Client: How does a minibinder grip a site that mixes greasy side chains with charges of both signs? My target is a lipocalin family protein from Adhaeribacter.

The target sequence is: MLNVTKFTRLVIIFSMALALASCKKDSESAPNLWRSKIWKRGLIDKNPSTNPPGANVYYAVADCEKDDTFKFGSEGKLEWFRNNDHCGINETLKVTQTYTFNRKTKELFIDSDKYSDTYIVVEETNSQIKFYIPITRANGVENMIFLLQ

The 92-residue starting binder is: EEARAALEAAAFAAAQKILDAPDGGRGPFGLNGVKLQAAMYDLFDALPPDKAIEDFNPSSPEKQKELLRKFYERYGDRLTEEQREKILERLQ

Computed backbone of the complex, before any changes:
Amino acid sequence: MLNVTKFTRLVIIFSMALALASCKKDSESAPNLWRSKIWKRGLIDKNPSTNPPGANVYYAVADCEKDDTFKFGSEGKLEWFRNNDHCGINETLKVTQTYTFNRKTKELFIDSDKYSDTYIVVEETNSQIKFYIPITRANGVENMIFLLQ
Amino acid sequence: EEARAALEAAAFAAAQKILDAPDGGRGPFGLNGVKLQAAMYDLFDALPPDKAIEDFNPSSPEKQKELLRKFYERYGDRLTEEQREKILERLQ
């Protein structure tokens, strides 16, 4: 049987942890939206007003990419399902990558077997996640926009 | 005519980026996919406007080949033997 002093300390610590969790709900985000479903590529932007300032271009989705899906899992696991790849040669139908999302900076870091990159997230809603990466073009820098729906 | 020389330099620079890009897949989360699309757009912009921009999809393997074939038809005699071999391999 825990003595009264030890029980009181456990209750206080537990209560403070609950209060901290509640504060996070108010200031940052919905529940872990990324893990709530298997996401599809968005072909039509549902919220163009959330695009970043500057020149923007949407990632061009080829016909063979239109059925791609993405699953954000525990421990930073990101699964990209290419499904039936009609884009060409012997490609793996499932690519496993890692992700890290920093909610303060809105940086989405994705690390794959050979490459990594950081995207900036500008929309997180039940209907759409939007993020972008600057690309260097011959005539200047543009933001390449990605959509998950 | 300085504008034409600038477009030629842009076409060669974009083509070189395409030939140097490592094969990285076609997803939005692969670095090569993003850089390849950028280089394909740059090559498209640097070549004469024979095709409407709405028909060009820089992720489409067929459209990538069409663009490289157009570049090769226009500038192939000015390429090194190694560059020609790389382009012809991509056109297979």
């Amino acid at each position: 049987m825990l003595n009264v002093t030890k029980f009181t300390r456990l209750v206080i610590i537990f209560s403070m942890a609950l209060a901290l969790a509640s504060c996070k709900k108010d200031s940052e985000s919905a529940p872990n939206l990324w893990r709530s479903k298997i996401w599809k590529r968005g072909l039509i932007d549902k919220n163009p007003s959330t695009n970043p300032p500057g020149a923007n271009v949407y990632y061009a989705v080829a016909d063979c990419e239109k059925d791609d899906t993405f699953k954000f899992g525990s421990e930073g696991k990101l699964e990209w399902f290419r499904n039936n790849d009609h884009c060409g040669i012997n490609e793996t139908l499932k690519v496993t990558q890692t992700y890290t999302f920093n909610r303060k900076t809105k940086e989405l870091f994705i690390d794959s077997d050979k490459y990594s990159d950081t995207y900036i997230v500008v929309e997180e809603t039940n209907s759409q996640i939007k993020f972008y990466i600057p690309i260097t073009r011959a005539n200047g820098v543009e933001n390449m926009i990605f959509l998950l729906q | 005519e300085e504008a034409r020389a600038a477009l030629e330099a842009a076409a060669f620079a974009a083509a070189q980026k395409i030939l140097d890009a490592p094969d990285g897949g076609r997803g939005p989360f692969g670095l090569n996919g993003v850089k390849l699309q950028a280089a394909m757009y740059d090559l498209f912009d640097a070549l004469p406007p024979d095709k409407a921009i709405e028909d060009f999809n820089p992720s489409s393997p067929e459209k990538q080949k069409e663009l490289l074939r157009k570049f090769y038809e226009r500038y192939g005699d000015r390429l090194t033997e190694e560059q020609r071999e790389k382009i012809l391999e991509r056109l297979q």

Consultant: It has to cover the nonpolar surface while finding partners for the polar groups it shields from water. Every structure and binding outcome here is computed, not measured.

Client: Take P28A first. The binder's loop proline only grazes target F70 and Y119. Does this mutant bind better or worse than the start?

Consultant: Far worse, by prediction. A28 rests against target W80 and makes a backbone hydrogen bond to target R41. The binder shifts, pairing its K35 with target D117 but losing contacts with target Y115, F146 and Y59. In this sequence, the rearrangement seems to cost more than it gains.

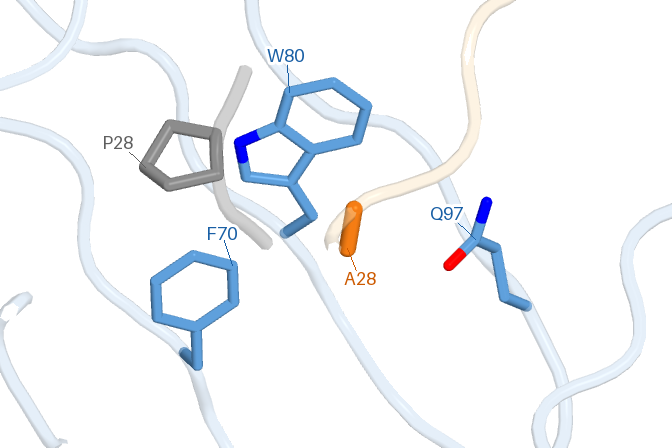
P28A near target F70, W80 and Q97, with the old side chain gray, the new one orange and target residues blue. Here and below, any dashes link polar atoms that lie close in one sampled model; the text counts only contacts that most of the models share.

Client: The binder's loop residue F29 nestles against target F70, I110, F131 and L148. With F29A, is binding increased, decreased or unchanged?

Consultant: Predicted binding is greatly decreased. A29 has no lasting partner, and the binder moves. A methyl group presumably cannot fill the hydrophobic pocket that the ring occupies.

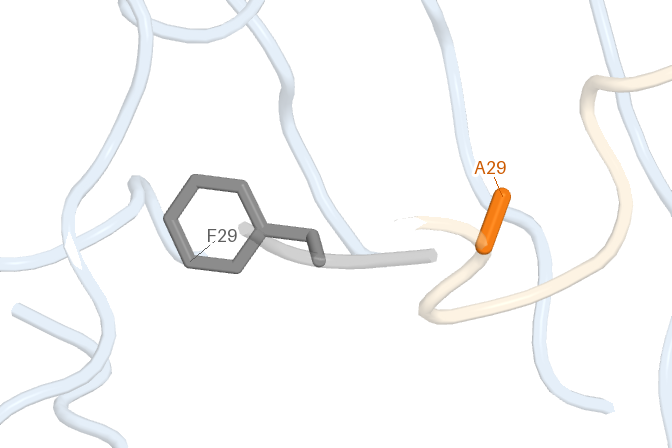
F29A, with no target residue near enough to be drawn.

Client: Up, down or flat for R26L, Y41D and P58Y together? In the binder's loops, R26 touches target E65 and C87 and pairs with E91, while P58 meets target A60. Its helix 2 residue Y41 lies against target V57 and R137.

Consultant: Far down, as computed. No reliable placement emerges, so the contacts cannot assign blame. Removing a salt bridge, replacing a ring with a charge and adding bulk could each contribute.

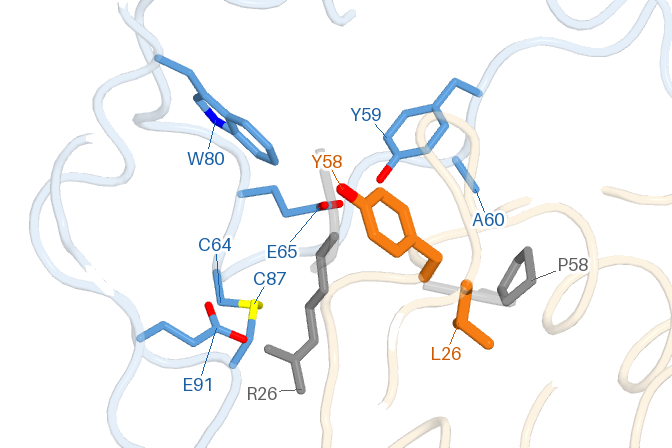
R26L and P58Y overlaid on the earlier pose, near target A60, E65, C87 and E91.

Client: What is expected of N32L? This binder asparagine in helix 2 touches target Y115 and hydrogen-bonds to it.

Consultant: Binding is likely to be severely impaired. Leucine still touches Y115, but its side chain cannot hydrogen-bond, and binder P22, Q37 and Y41 lose contacts too. The amide may help position the surrounding interface.

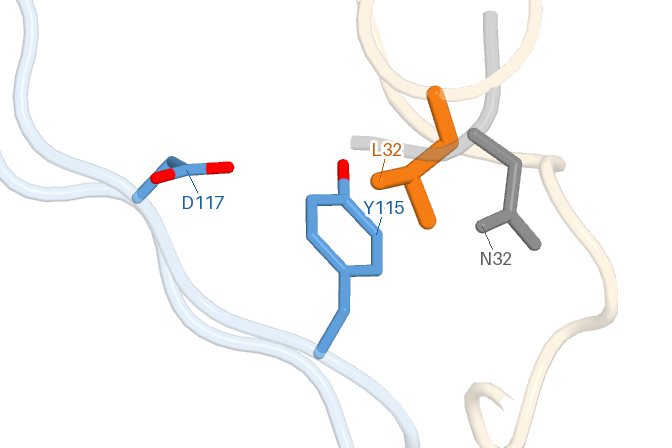
N32L beside target Y115 and D117.

Client: Is P28V with D45N better or worse? Binder P28 brushes target F70 and Y119, and D45, on binder helix 2, forms a salt bridge with target R137.

Consultant: Worse; predicted binding drops. V28 meets target Q97 and I110 in a shifted pose, while N45 holds nothing steadily. Losing the charge pair is a plausible cost, though the changes are not separated.

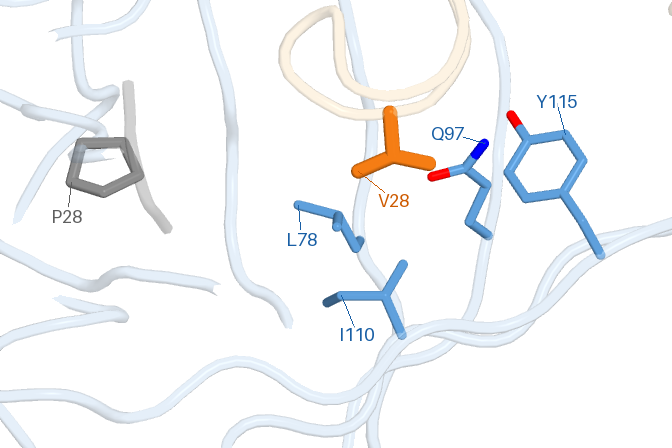
P28V among target L78, Q97, I110 and Y115.

Client: How would you classify D42G? On binder helix 2, D42 lies against target R137 and A138, forming a salt bridge with the former and a hydrogen bond with the latter's backbone.

Consultant: Modelled binding is sharply decreased, with no trustworthy pose. Glycine removes the carboxylate behind both bonds and may also loosen the helix.

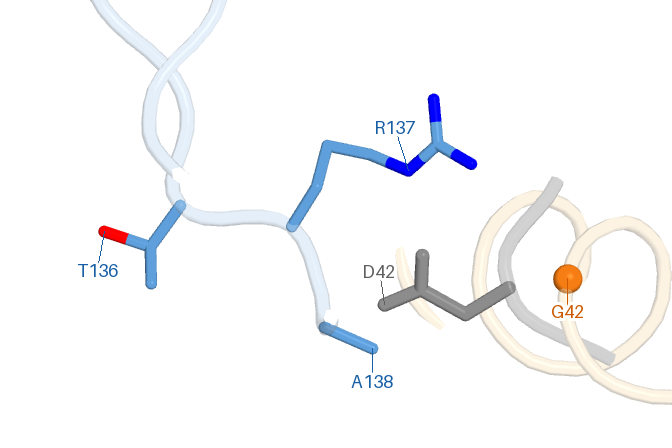
D42G overlaid on the earlier pose, beside target T136, R137 and A138.

Client: Binder L31, in the loop, just skims target D117. Does L31I send binding up, down or nowhere?

Consultant: Up, by prediction, so this becomes the working design. I31 lies against target E65 and C87, with a backbone hydrogen bond to E65, while binder P61 eases away from C87. Branching nearer the backbone may favor a loop shape that fits better.

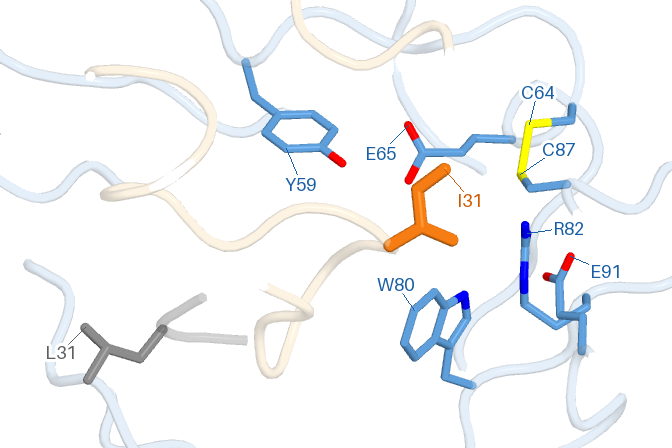
L31I near target Y59, E65, W80 and C87.

Client: What should I expect from adding P61L? The binder's helix 3 proline now has only glancing contact with target C64 and C87.

Consultant: Binding is likely impaired relative to the working design. L61 finds no stable partner, binder N57 loses its hydrogen bond to the target V61 backbone, and binder R26 leaves target W80. Proline's rigidity probably matters more than its direct contacts.

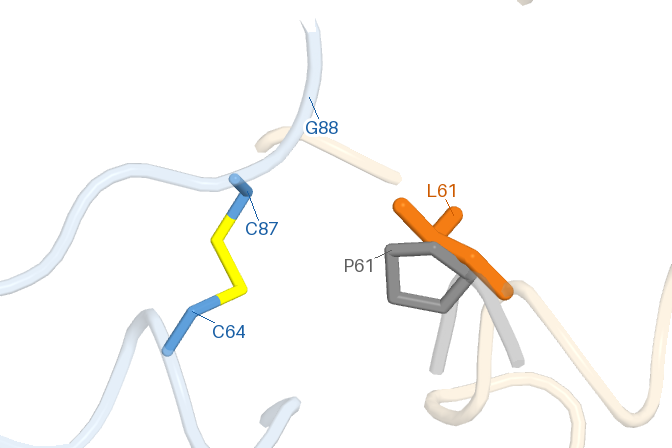
P61L near target C64, C87 and G88.

Client: I'm considering A39R, at a binder helix 2 position with no consistent target contact. Better or worse?

Consultant: Much worse in the prediction, which cannot place the binder with confidence. Contacts offer no explanation, although a long cation might crowd this spot or repel nearby target R137.

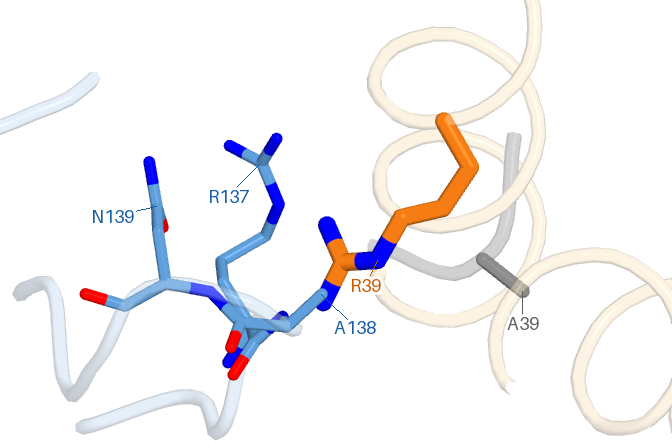
A39R overlaid on the earlier pose, near target R137, A138 and N139.

Client: Does D42A increase binding, decrease it or leave it unchanged? It replaces the binder aspartate that holds target R137 and A138.

Consultant: It greatly decreases predicted binding. A42 makes no lasting contact, the pose moves, and binder D45 also loses its salt bridge to R137. Since alanine suits helices, the missing carboxylate explains both this mutant and D42G better than flexibility does.

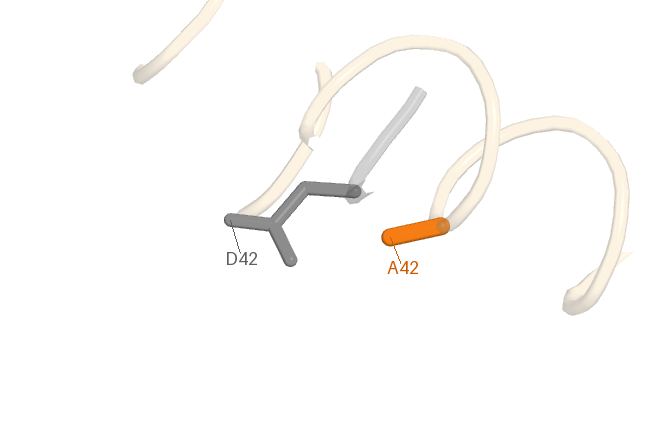
D42A, with no target residue within drawing range.

Client: Up, down or flat for P28A with Q37F? Binder P28 now touches target I110, Y115 and D117, with a backbone hydrogen bond to Q97. On binder helix 2, Q37 meets target Y59, A60 and M144 and bonds to the A60 backbone.

Consultant: Up, as modelled, and both changes join L31I in the working design. A28 again meets target W80 and bonds through its backbone to target R41, while F37 has no steady partner. The binder resettles, bringing its I31 against target D117 and I133. P28A alone hurts the starting design, so its effect apparently depends on I31, F37 or both.

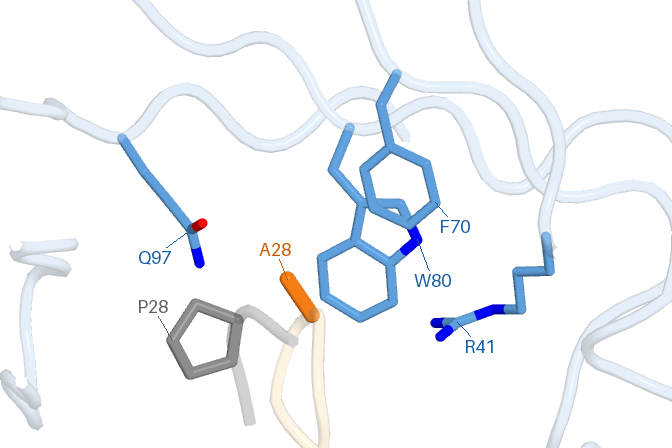
P28A among target R41, F70, W80 and Q97.

Client: What is the outlook for K35R? This binder lysine on helix 2 now forms a salt bridge with target D117.

Consultant: Binding is expected to be badly impaired. Arginine keeps the bridge and binder F29 gains target Y119, but binder I31 loses D117 and binder P58 loses target M144. The broader cation may disturb nearby packing, though the contacts hardly explain so large a drop.

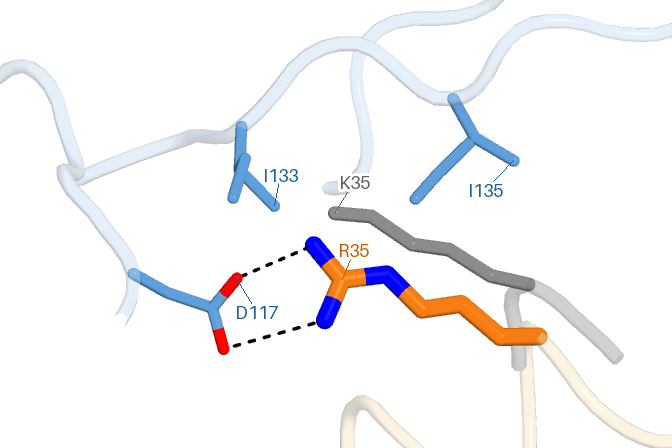
K35R beside target D117, I133 and I135.

Client: Would P22V, I31T and K35H together be better or worse? In the binder loop, P22 touches target K114, and I31 touches target D117, I133 and I135. Binder K35 pairs with D117.

Consultant: Far worse, according to the prediction. The pose shifts and V22 loses contact. T31 keeps D117 and hydrogen-bonds to target Y119 but leaves the isoleucines, while H35 makes a hydrogen bond to D117 in place of the salt bridge. Weaker nonpolar packing and charge pairing may both contribute.

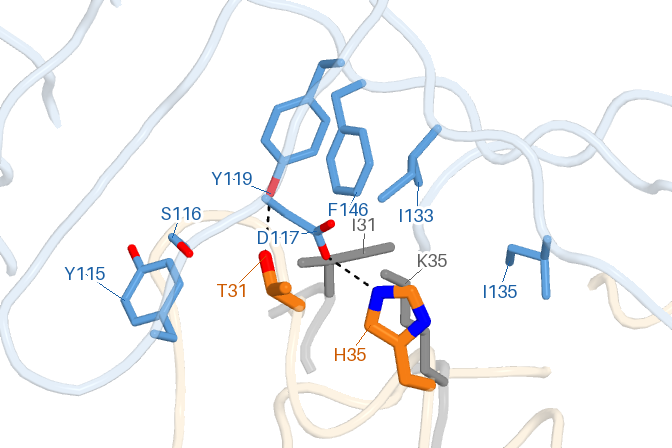
I31T and K35H near target D117, Y119, I133 and I135.

Client: Classify G27D, V34R and D42N together. The binder's loop G27 grazes target W80 and Y115, its helix 2 V34 touches target Y59, and its D42 holds target R137 and A138.

Consultant: Computed binding is strongly decreased, and no dependable pose remains. Arginine in a largely nonpolar spot, a less flexible loop and a neutralized D42 are all suspects, with none isolated.

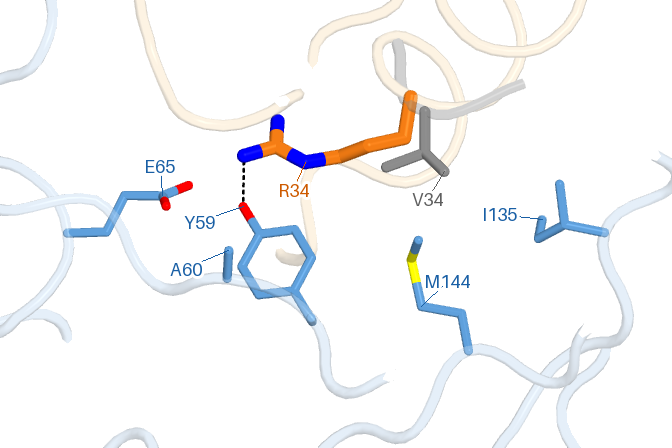
V34R near target Y59, A60, I135 and M144.

Client: Which way does binding go with P22G and R26K? In the binder loop, P22 rests on target K114, and R26 now forms a salt bridge with target E65.

Consultant: Steeply down, by prediction. G22 has no stable contact, and K26 only brushes target W80 and Y115. The binder shifts, its L7 reaching target T136, R137 and A138 as its N57 and P58 lose contacts. Glycine may slacken the loop, and lysine may not reproduce arginine's bonding geometry.

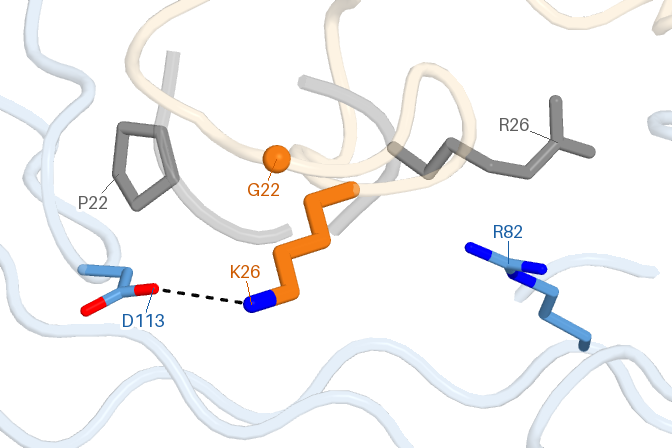
R26K and P22G, with target R82 and D113.

Client: What is expected of A21I, G30S and M40L? The binder's loop A21 and helix 2 M40 have no regular target partners, and its loop G30 skims target Y59.

Consultant: Binding is likely improved, and all three enter the working design. S30 lies against target Y115, while I21 and L40 still lack steady contacts. Binder F29 gains backbone hydrogen bonds to target Y115 and Y119. These may outweigh packing lost by binder P22, I31 and V34, and the approach of binder D23 to the like-charged target E91. No single change can take the credit.

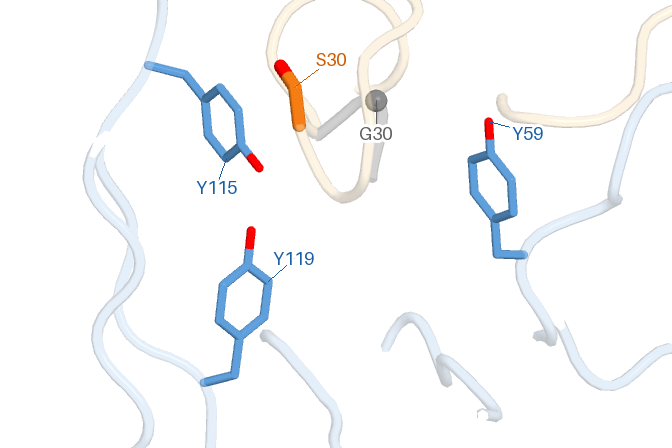
G30S near target Y59, Y115 and Y119.

Client: Which design comes out best overall?

Consultant: The one carrying A21I, P28A, G30S, L31I, Q37F and M40L. It is predicted to bind far better than the start, with a confidently modelled interface.

Its sequence is: EEARAALEAAAFAAAQKILDIPDGGRGAFSINGVKLFAALYDLFDALPPDKAIEDFNPSSPEKQKELLRKFYERYGDRLTEEQREKILERLQ

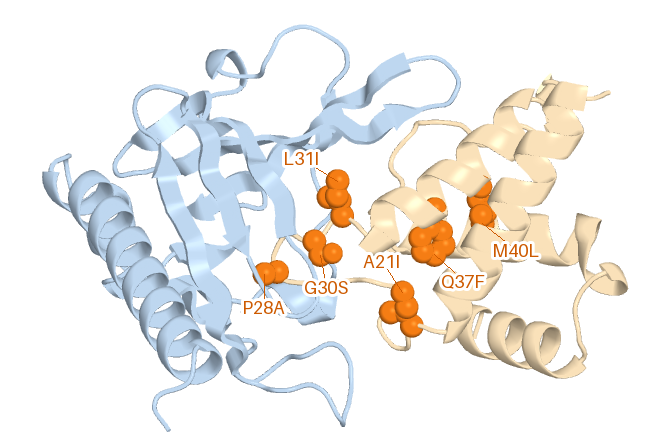
The final complex, with the target pale blue, the binder pale orange and side chains that differ from the start as orange spheres.

Client: So what does this target want from a binder?

Consultant: The predictions favor a hydrophobic center held by polar anchors. An aromatic ring at binder position 29 fills the pocket of target F70, I110, Y119, F131, F146 and L148. Beside it, the binder's branched I31 covers target I133 and F146, and its V34 covers target I135 and M144. Small residues at 28 and 30 suit the loop, at least alongside their accompanying changes.

Around that center, they favor binder carboxylates at 42 and probably 45 for target R137, arginine at 26 for target E65, and a hydrogen-bonding amide at 32. The binder's N57 and S59 bond to the target backbone at Y58 and A60, and proline is preferred to leucine at binder position 61.

They argue against shrinking binder F29, stripping the carboxylate from 42, putting leucine at 32, or introducing arginine at 35 or 39. Because the binder can resettle, a change is best judged in the sequence that will carry it.